Minibinder substitutions against a Roseiflexus DNA polymerase beta domain protein

The target is a DNA polymerase beta domain protein region from Roseiflexus.

Target sequence: MKWPDAQTVERALREWAQALAEQHSSVVRVGYIGSYARGDWGVGSDVDVVLIIAQSDLPFEQRAAAWDTTSLPVPVDLLVYTLDEWQNLPRDSRFAQVVEREARWVWER

Starting minibinder sequence: GLTEEEKKIEVEYALKSFAFYQEAMRKILAESKKGNYEAVRKIMKETKGLMEKIIKGIDDEESKRFLRNLIEKRDRKTLALLSQ

Backbone model:
Amino acid sequence: MKWPDAQTVERALREWAQALAEQHSSVVRVGYIGSYARGDWGVGSDVDVVLIIAQSDLPFEQRAAAWDTTSLPVPVDLLVYTLDEWQNLPRDSRFAQVVEREARWVWER
Amino acid sequence: GLTEEEKKIEVEYALKSFAFYQEAMRKILAESKKGNYEAVRKIMKETKGLMEKIIKGIDDEESKRFLRNLIEKRDRKTLALLSQ
């Protein structure tokens, strides 16, 4: 009985992202950051998922609830960006630096 | 550091709390799609109550603290997720 390792989580994310993109043409890119991406995850760790979609009418903080992550084997912290927001992300922002350093991309259109 | 027995206990609590919250979340999402927000609030209240009861039953203070921290983090994320 073990908390899921990085290989298990990444495999599940690839499957989840593939199914999601098949159901939603708006999905552009899926990746993850944080402790699972760095390899310093532990018992109870969530996975920090970055989902890039073509467009959204929802404010940023409301977007995550539109996407069902319950098939994933660990808790999920979902960040949903539009493609425009992603392309205009300030390169010197802390988030952009985290992505540059450690993001792992599992699905792209 | 934790002993091997303490690590095993923490893994068991993390896995049990995750499975418990995932099942509650699936029910919450199903009711939310129907617009049954009274049912959503009831499930959230019952889920929190059951976890608090389980925590109270734990004798080991380290295990109790570990599980409480996991649950508090989960509750914050669940509320944010359903607040639209």

Nothing here is measured in a lab: every structure and outcome is a computed prediction.

Round 1. Relative to the starting binder, the first template, threonine in place of Val11, serine in place of Ala14 and phenylalanine in place of Leu29 give a poorer predicted binder. All three lie on helix 1. Val11 rests against target Lys2 and Val43, whereas threonine only grazes target Met1 and Val43. Ser14 still meets target Trp3, and Phe29 reaches target Trp67 as well as Asp68. The binder shifts, and its Arg74 and Lys77 lose their packing against target Pro75 and Asp77. The template stays.

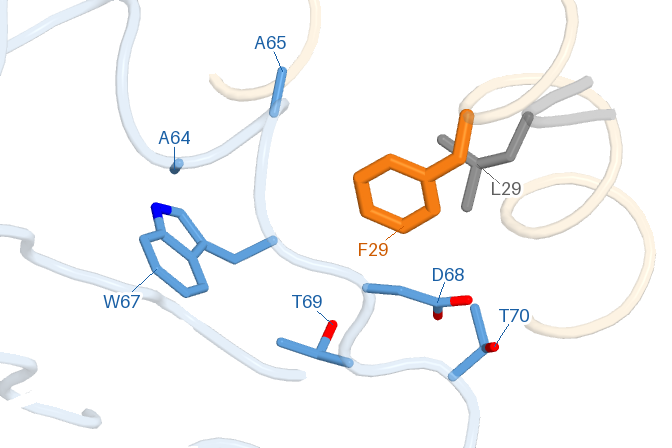
Phenylalanine (orange) in place of binder Leu29 (gray), with target residues including Trp67 and Asp68 in blue. The close-ups each come from a single predicted structure, whose polar contacts are dashed; the text follows the consensus of the predictions, so the two can differ.

Round 2. Against the template, glutamate in place of Met25 with tyrosine in place of Arg26 likely loses heavily on binding. Both original helix 1 residues lie against target Thr70, and Arg26 hydrogen-bonds to its backbone. The variant cannot be placed reliably, so disruption of that patch is only an inference.

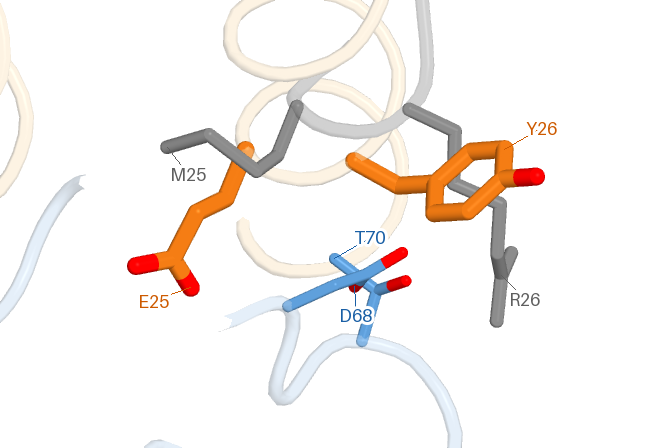
Glutamate and tyrosine in place of binder Met25 and Arg26, overlaid on the template's pose near target Asp68 and Thr70.

Round 3. Aspartate in place of Glu12, glycine in place of Ala14 and lysine in place of Leu15 are together predicted to be highly detrimental to binding. In the template, Glu12 has no consistent partner, Ala14 touches target Trp3, and Leu15 covers target Met1, Lys2 and Trp3. No dependable pose emerges. Glycine may loosen helix 1, and lysine may put charge where nonpolar packing is needed.

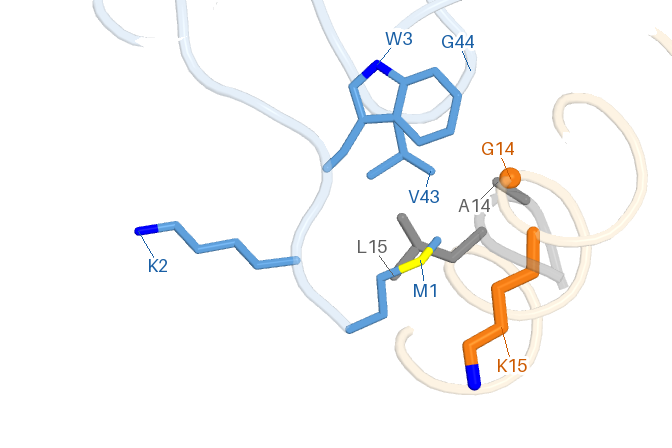
Glycine and lysine in place of binder Ala14 and Leu15, near target Met1, Lys2 and Trp3.

Round 4. Relative to the template, leucine in place of Ile9 makes a better predicted binder. Neither side chain touches the target consistently, so contacts do not explain the gain. Leucine generally favors helices more than the beta-branched isoleucine does and may steady helix 1. This variant becomes the template.

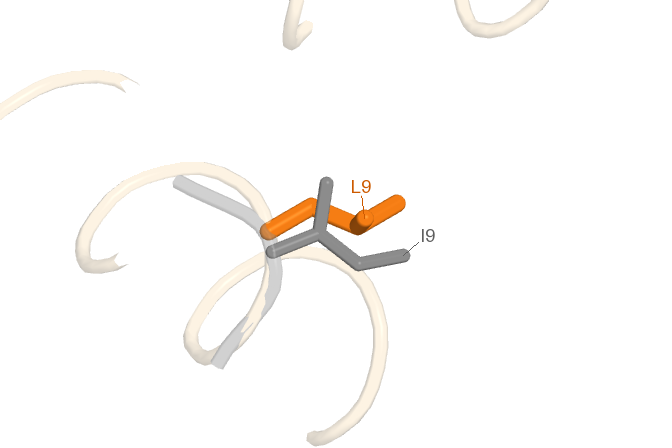
Leucine in place of binder Ile9, with no target residue near enough to draw.

Round 5. Against the new template, tryptophan in place of Phe18 with arginine in place of Leu29 likely loses on binding by a wide margin. Phe18 nestles among target Trp3, Pro73, Val74 and Pro75, while Leu29 meets target Asp68. The variant's placement is uncertain. The larger indole ring may overfill that hydrophobic site, though arginine could also be responsible.

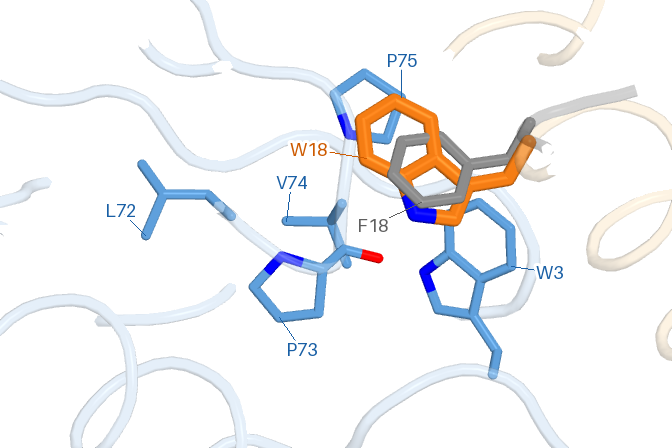
Tryptophan in place of binder Phe18, among target Trp3, Pro73, Val74 and Pro75.

Round 6. Applied to the template, tyrosine in place of Leu70 is predicted to be strongly detrimental to binding. This helix 3 leucine sits against target Gly44, and the variant has no reliable pose. Glycine allows close approach to the backbone, which may leave too little room for a rigid aromatic ring.

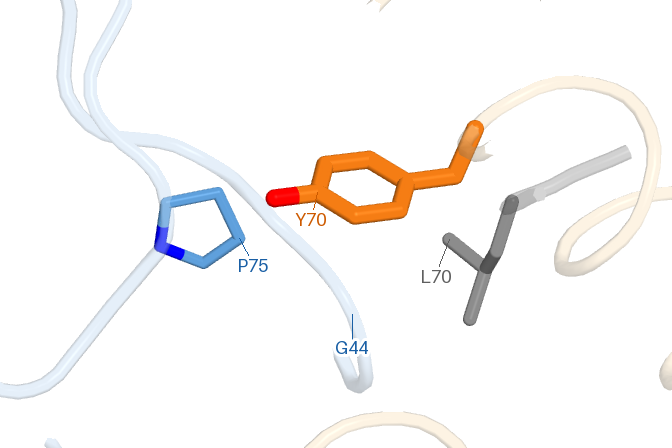
Tyrosine in place of binder Leu70, overlaid on the template's pose near target Gly44 and Pro75.

Round 7. Relative to the template, methionine in place of Leu81 gives a roughly equivalent predicted binder. Both side chains reach from helix 3 to target Ala65, consistent with their similar size and nonpolar character. Binder Leu15 loses target Lys2 and binder Met25 loses target Thr70, at no evident cost. The template keeps leucine.

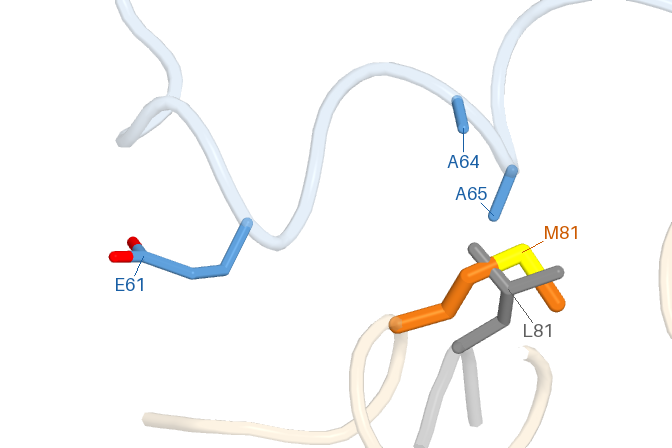
Methionine in place of binder Leu81, near target Glu61, Ala64 and Ala65.

Round 8. Against the template, methionine in place of Phe18 with glutamate in place of Lys73 likely loses badly on binding. The pair removes the ring beside target Trp3 and Pro75, along with a helix 3 salt bridge to target Asp46, which glutamate might repel. No trustworthy pose results, and the two effects cannot be separated.

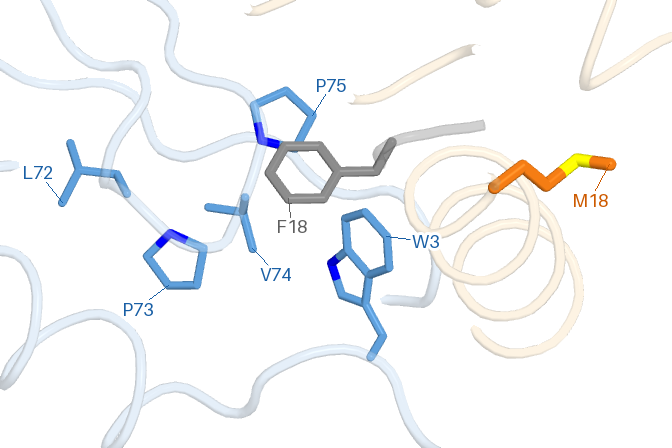
Methionine in place of binder Phe18, overlaid on the template's pose near target Trp3, Pro73 and Pro75.

Round 9. Methionine in place of Val11 is predicted to be very detrimental to binding. The template's valine fits against target Lys2 and Val43, while the variant finds no convincing placement. As this is the only substitution, the site probably needs a compact side chain, and hydrophobicity alone seems insufficient.

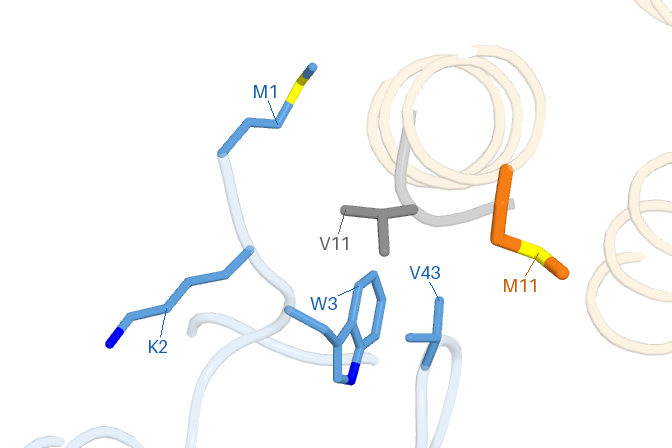
Methionine in place of binder Val11, overlaid on the template's pose near target Lys2 and Val43.

Round 10. Relative to the template, tryptophan in place of Gln22, leucine in place of Arg26 and valine in place of Arg74 make a far poorer predicted binder. Gln22 hydrogen-bonds to the target backbone at Thr70 and Leu72, Arg26 does so at Thr70, and Arg74 leans on target Pro75. The new pose is unresolved, but hydrophobic replacements plausibly leave those backbone groups without partners.

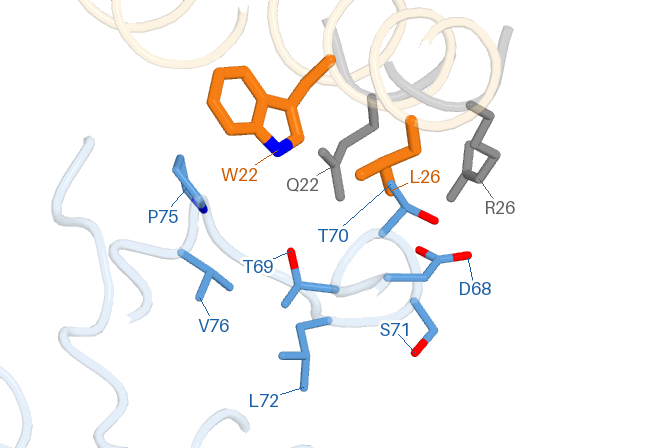
Tryptophan and leucine in place of binder Gln22 and Arg26, overlaid on the template's pose near target Thr70 and Leu72.

Round 11. Against the template, tyrosine in place of Leu15 with arginine in place of Lys73 likely loses heavily on binding. Tyr15 keeps leucine's contacts with target Met1, Lys2 and Trp3 and adds a hydrogen bond to the Lys2 backbone. Arg73 preserves the salt bridge to target Asp46. These local contacts do not explain the loss, which may instead reflect the binder shifting and its Leu70 leaving target Gly44.

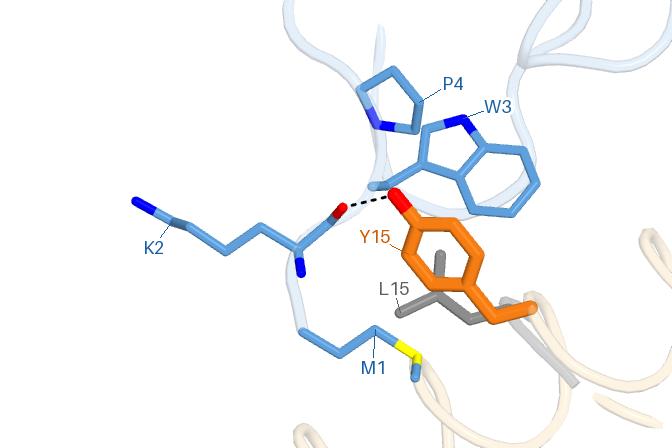
Tyrosine in place of binder Leu15, beside target Met1, Lys2, Trp3 and Pro4.

Round 12. Tyrosine in place of Leu29, asparagine in place of Phe66 and methionine in place of Leu81 are together predicted to be detrimental to binding. Tyr29 retains target Asp68, adds target Thr70 and hydrogen-bonds to the target's Trp67 backbone. On helix 3, Phe66 presses against target Val43, which asparagine only brushes. Binder Leu70 again leaves target Gly44. Met81 still meets target Ala65 and is neutral alone, so the other two substitutions are likelier causes.

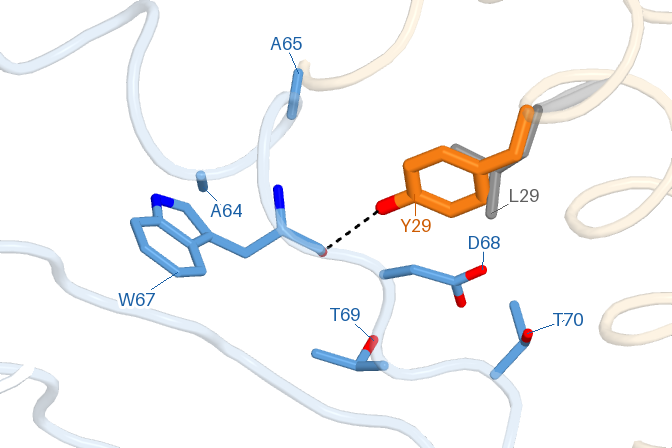
Tyrosine in place of binder Leu29, near target Trp67, Asp68 and Thr70.

Round 13. Relative to the template, phenylalanine in place of Leu15, glutamine in place of Met25 and tyrosine in place of Arg68 make a better predicted binder. Phe15 keeps target Met1, Lys2 and Trp3, Gln25 keeps target Thr70, and position 68 on helix 3 has no regular partner before or after. The pose moves, bringing binder Ile28 and Ser32 onto target Ala65 and binder Leu29 onto target Ala66. This added packing may outweigh losses that include binder Arg26's hydrogen bond. No single substitution can be credited, and all three enter the template.

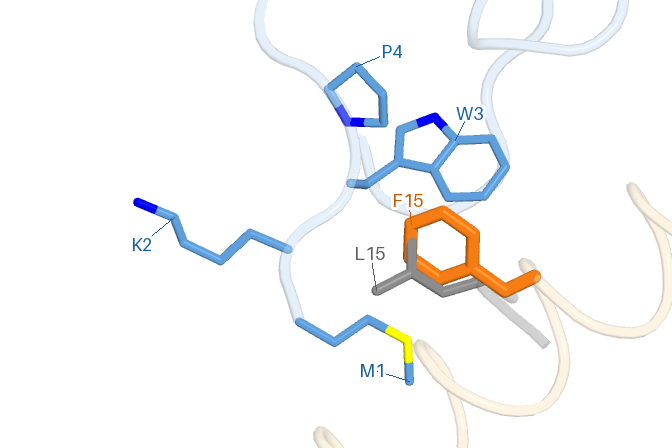
Phenylalanine in place of binder Leu15, beside target Met1, Lys2, Trp3 and Pro4.

Round 14. Against this template, isoleucine in place of Phe15 with glutamate in place of Arg26 likely loses greatly on binding. Phe15 spans target Met1 to Trp3, while Arg26 now only skims target Thr70. The variant cannot be positioned reliably. Beta-branched isoleucine may fit less well than leucine or phenylalanine, or the charge reversal may be unfavorable near target Asp68.

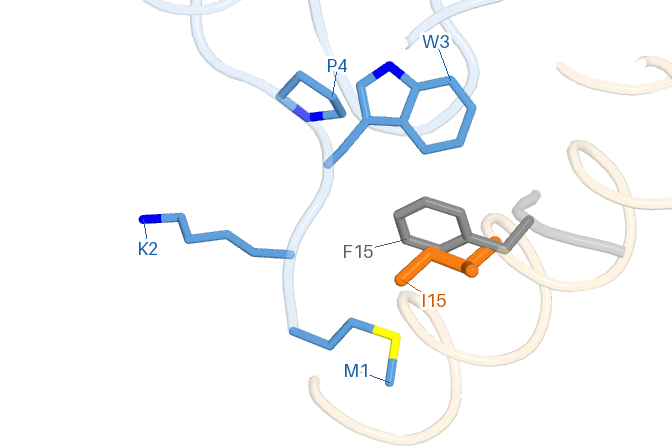
Isoleucine in place of binder Phe15, beside target Met1, Lys2, Trp3 and Pro4.

Round 15. Applied to the template, tryptophan in place of Phe66 with arginine in place of Ala80 is predicted to be beneficial for binding. Trp66 keeps the contact with target Val43, perhaps covering it better with its broader ring. Position 80, also on helix 3, hydrogen-bonds to target Arg94 through its own backbone with either side chain. Binder Leu82 gains target Leu79, while binder Arg74 loses a salt bridge to target Asp46. Either substitution could account for the gain, and both join the template.

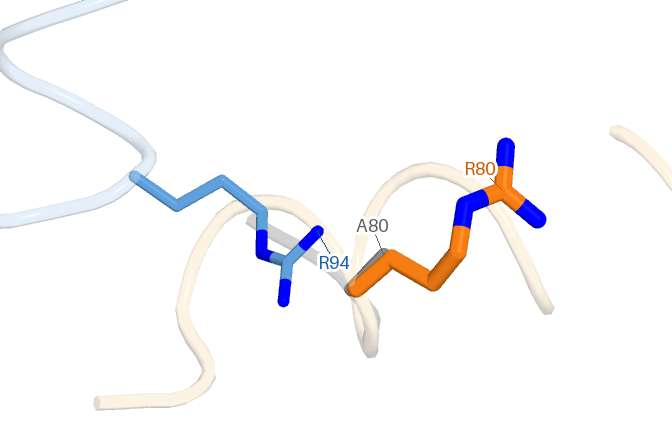
Arginine in place of binder Ala80, beside target Arg94.

Round 16. Relative to the updated template, asparagine in place of Val11, arginine in place of Gln22 and phenylalanine in place of Trp66 make a much poorer predicted binder. Asn11 trades packing against target Met1 and Val43 for a hydrogen bond to the Met1 backbone. Arg22 still bonds to the target's Thr70 backbone but lacks glutamine's packing there, and Phe66 has no lasting contact. Reduced nonpolar cover of target Val43 may contribute.

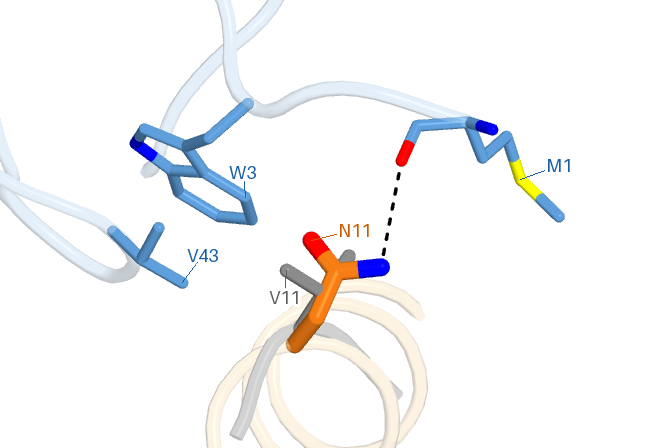
Asparagine in place of binder Val11, near target Met1, Trp3 and Val43.

Round 17. Against the template, arginine in place of Gln22 likely loses heavily on binding. Like glutamine, it touches target Thr70 and bonds to its backbone. However, binder Gln25 loses target Thr70, and binder Leu70 and Arg74 lose target Gly44. New contacts from binder Glu10 and Tyr21 apparently do not compensate. The longer, charged side chain may unsettle both helices, and it could alone account for round 16.

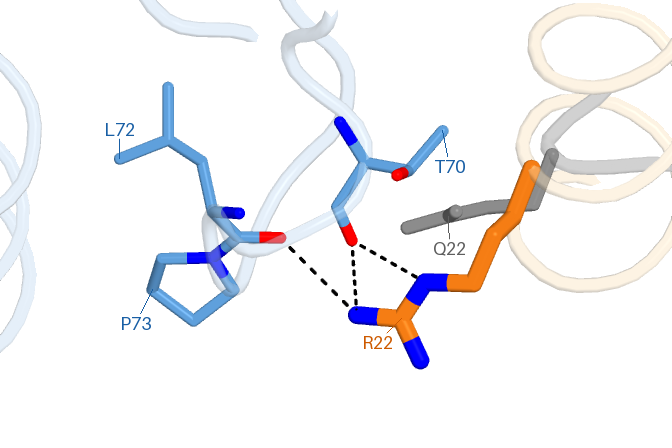
Arginine in place of binder Gln22, near target Thr70, Leu72 and Pro73.

Round 18. Asparagine in place of Gln84 is predicted to be about neutral for binding. Either amide, in the binder's terminal loop, only grazes target Ser93 and Arg94, so length probably matters little. Binder Gln22 loses its packing against target Thr70 without evident cost. The template keeps glutamine.

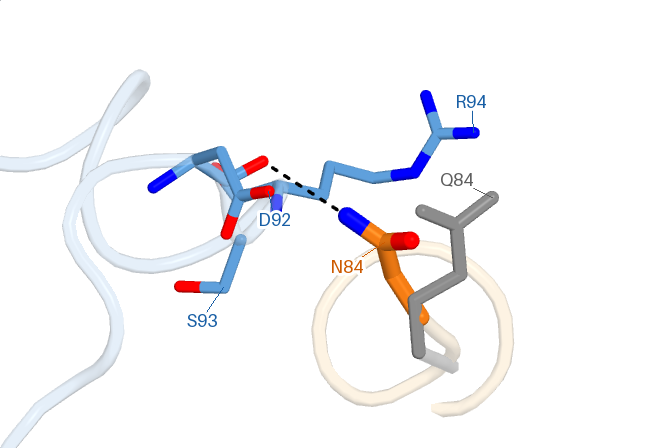
Asparagine in place of binder Gln84, near target Asp92, Ser93 and Arg94.

The best design is the template from round 15, carrying the substituted residues Leu9, Phe15, Gln25, Trp66, Tyr68 and Arg80. It is predicted to bind far better than the starting binder, and its interface is modelled with confidence.

Final sequence: GLTEEEKKLEVEYAFKSFAFYQEAQRKILAESKKGNYEAVRKIMKETKGLMEKIIKGIDDEESKRWLYNLIEKRDRKTLRLLSQ

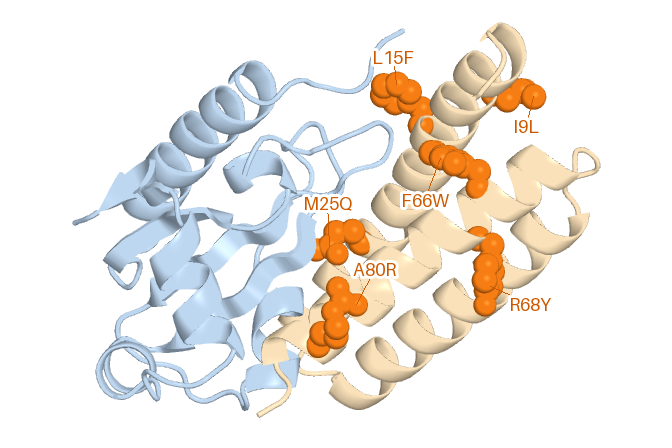
The final complex, with the target pale blue, the binder pale orange and side chains that differ from the start as orange spheres.

On binder helix 1, the predictions favor closely fitted nonpolar side chains: compact valine at 11 against target Met1 and Val43, alanine at 14 and phenylalanine or leucine at 15 against target Trp3, and phenylalanine at 18 between target Trp3 and Pro73 to Pro75. Glutamine at 22 suits the target's Thr70 backbone, and binder Gln25, Ile28, Leu29 and Ser32 extend the packing across target Ala65 to Thr70. Away from the interface, leucine is preferred to isoleucine at 9.

On helix 3, they favor an aromatic residue at 66 over target Val43, leucine at 70 against target Gly44, and basic Arg74 and Lys77 facing the target's acidic Asp46 and Asp48 patch. Binder Leu81 adds hydrophobic packing with target Phe95 and Val98, as does binder Leu82 with target Phe60 and Leu79.

The clearest things to avoid, each tested alone, are methionine at 11, arginine at 22 and tyrosine at 70, all larger than the residues they replace. Polar residues at 11, lysine, tyrosine or isoleucine at 15, and replacements for binder Phe18, Arg26 or Leu29 are disfavored less certainly, because they appear only alongside other substitutions.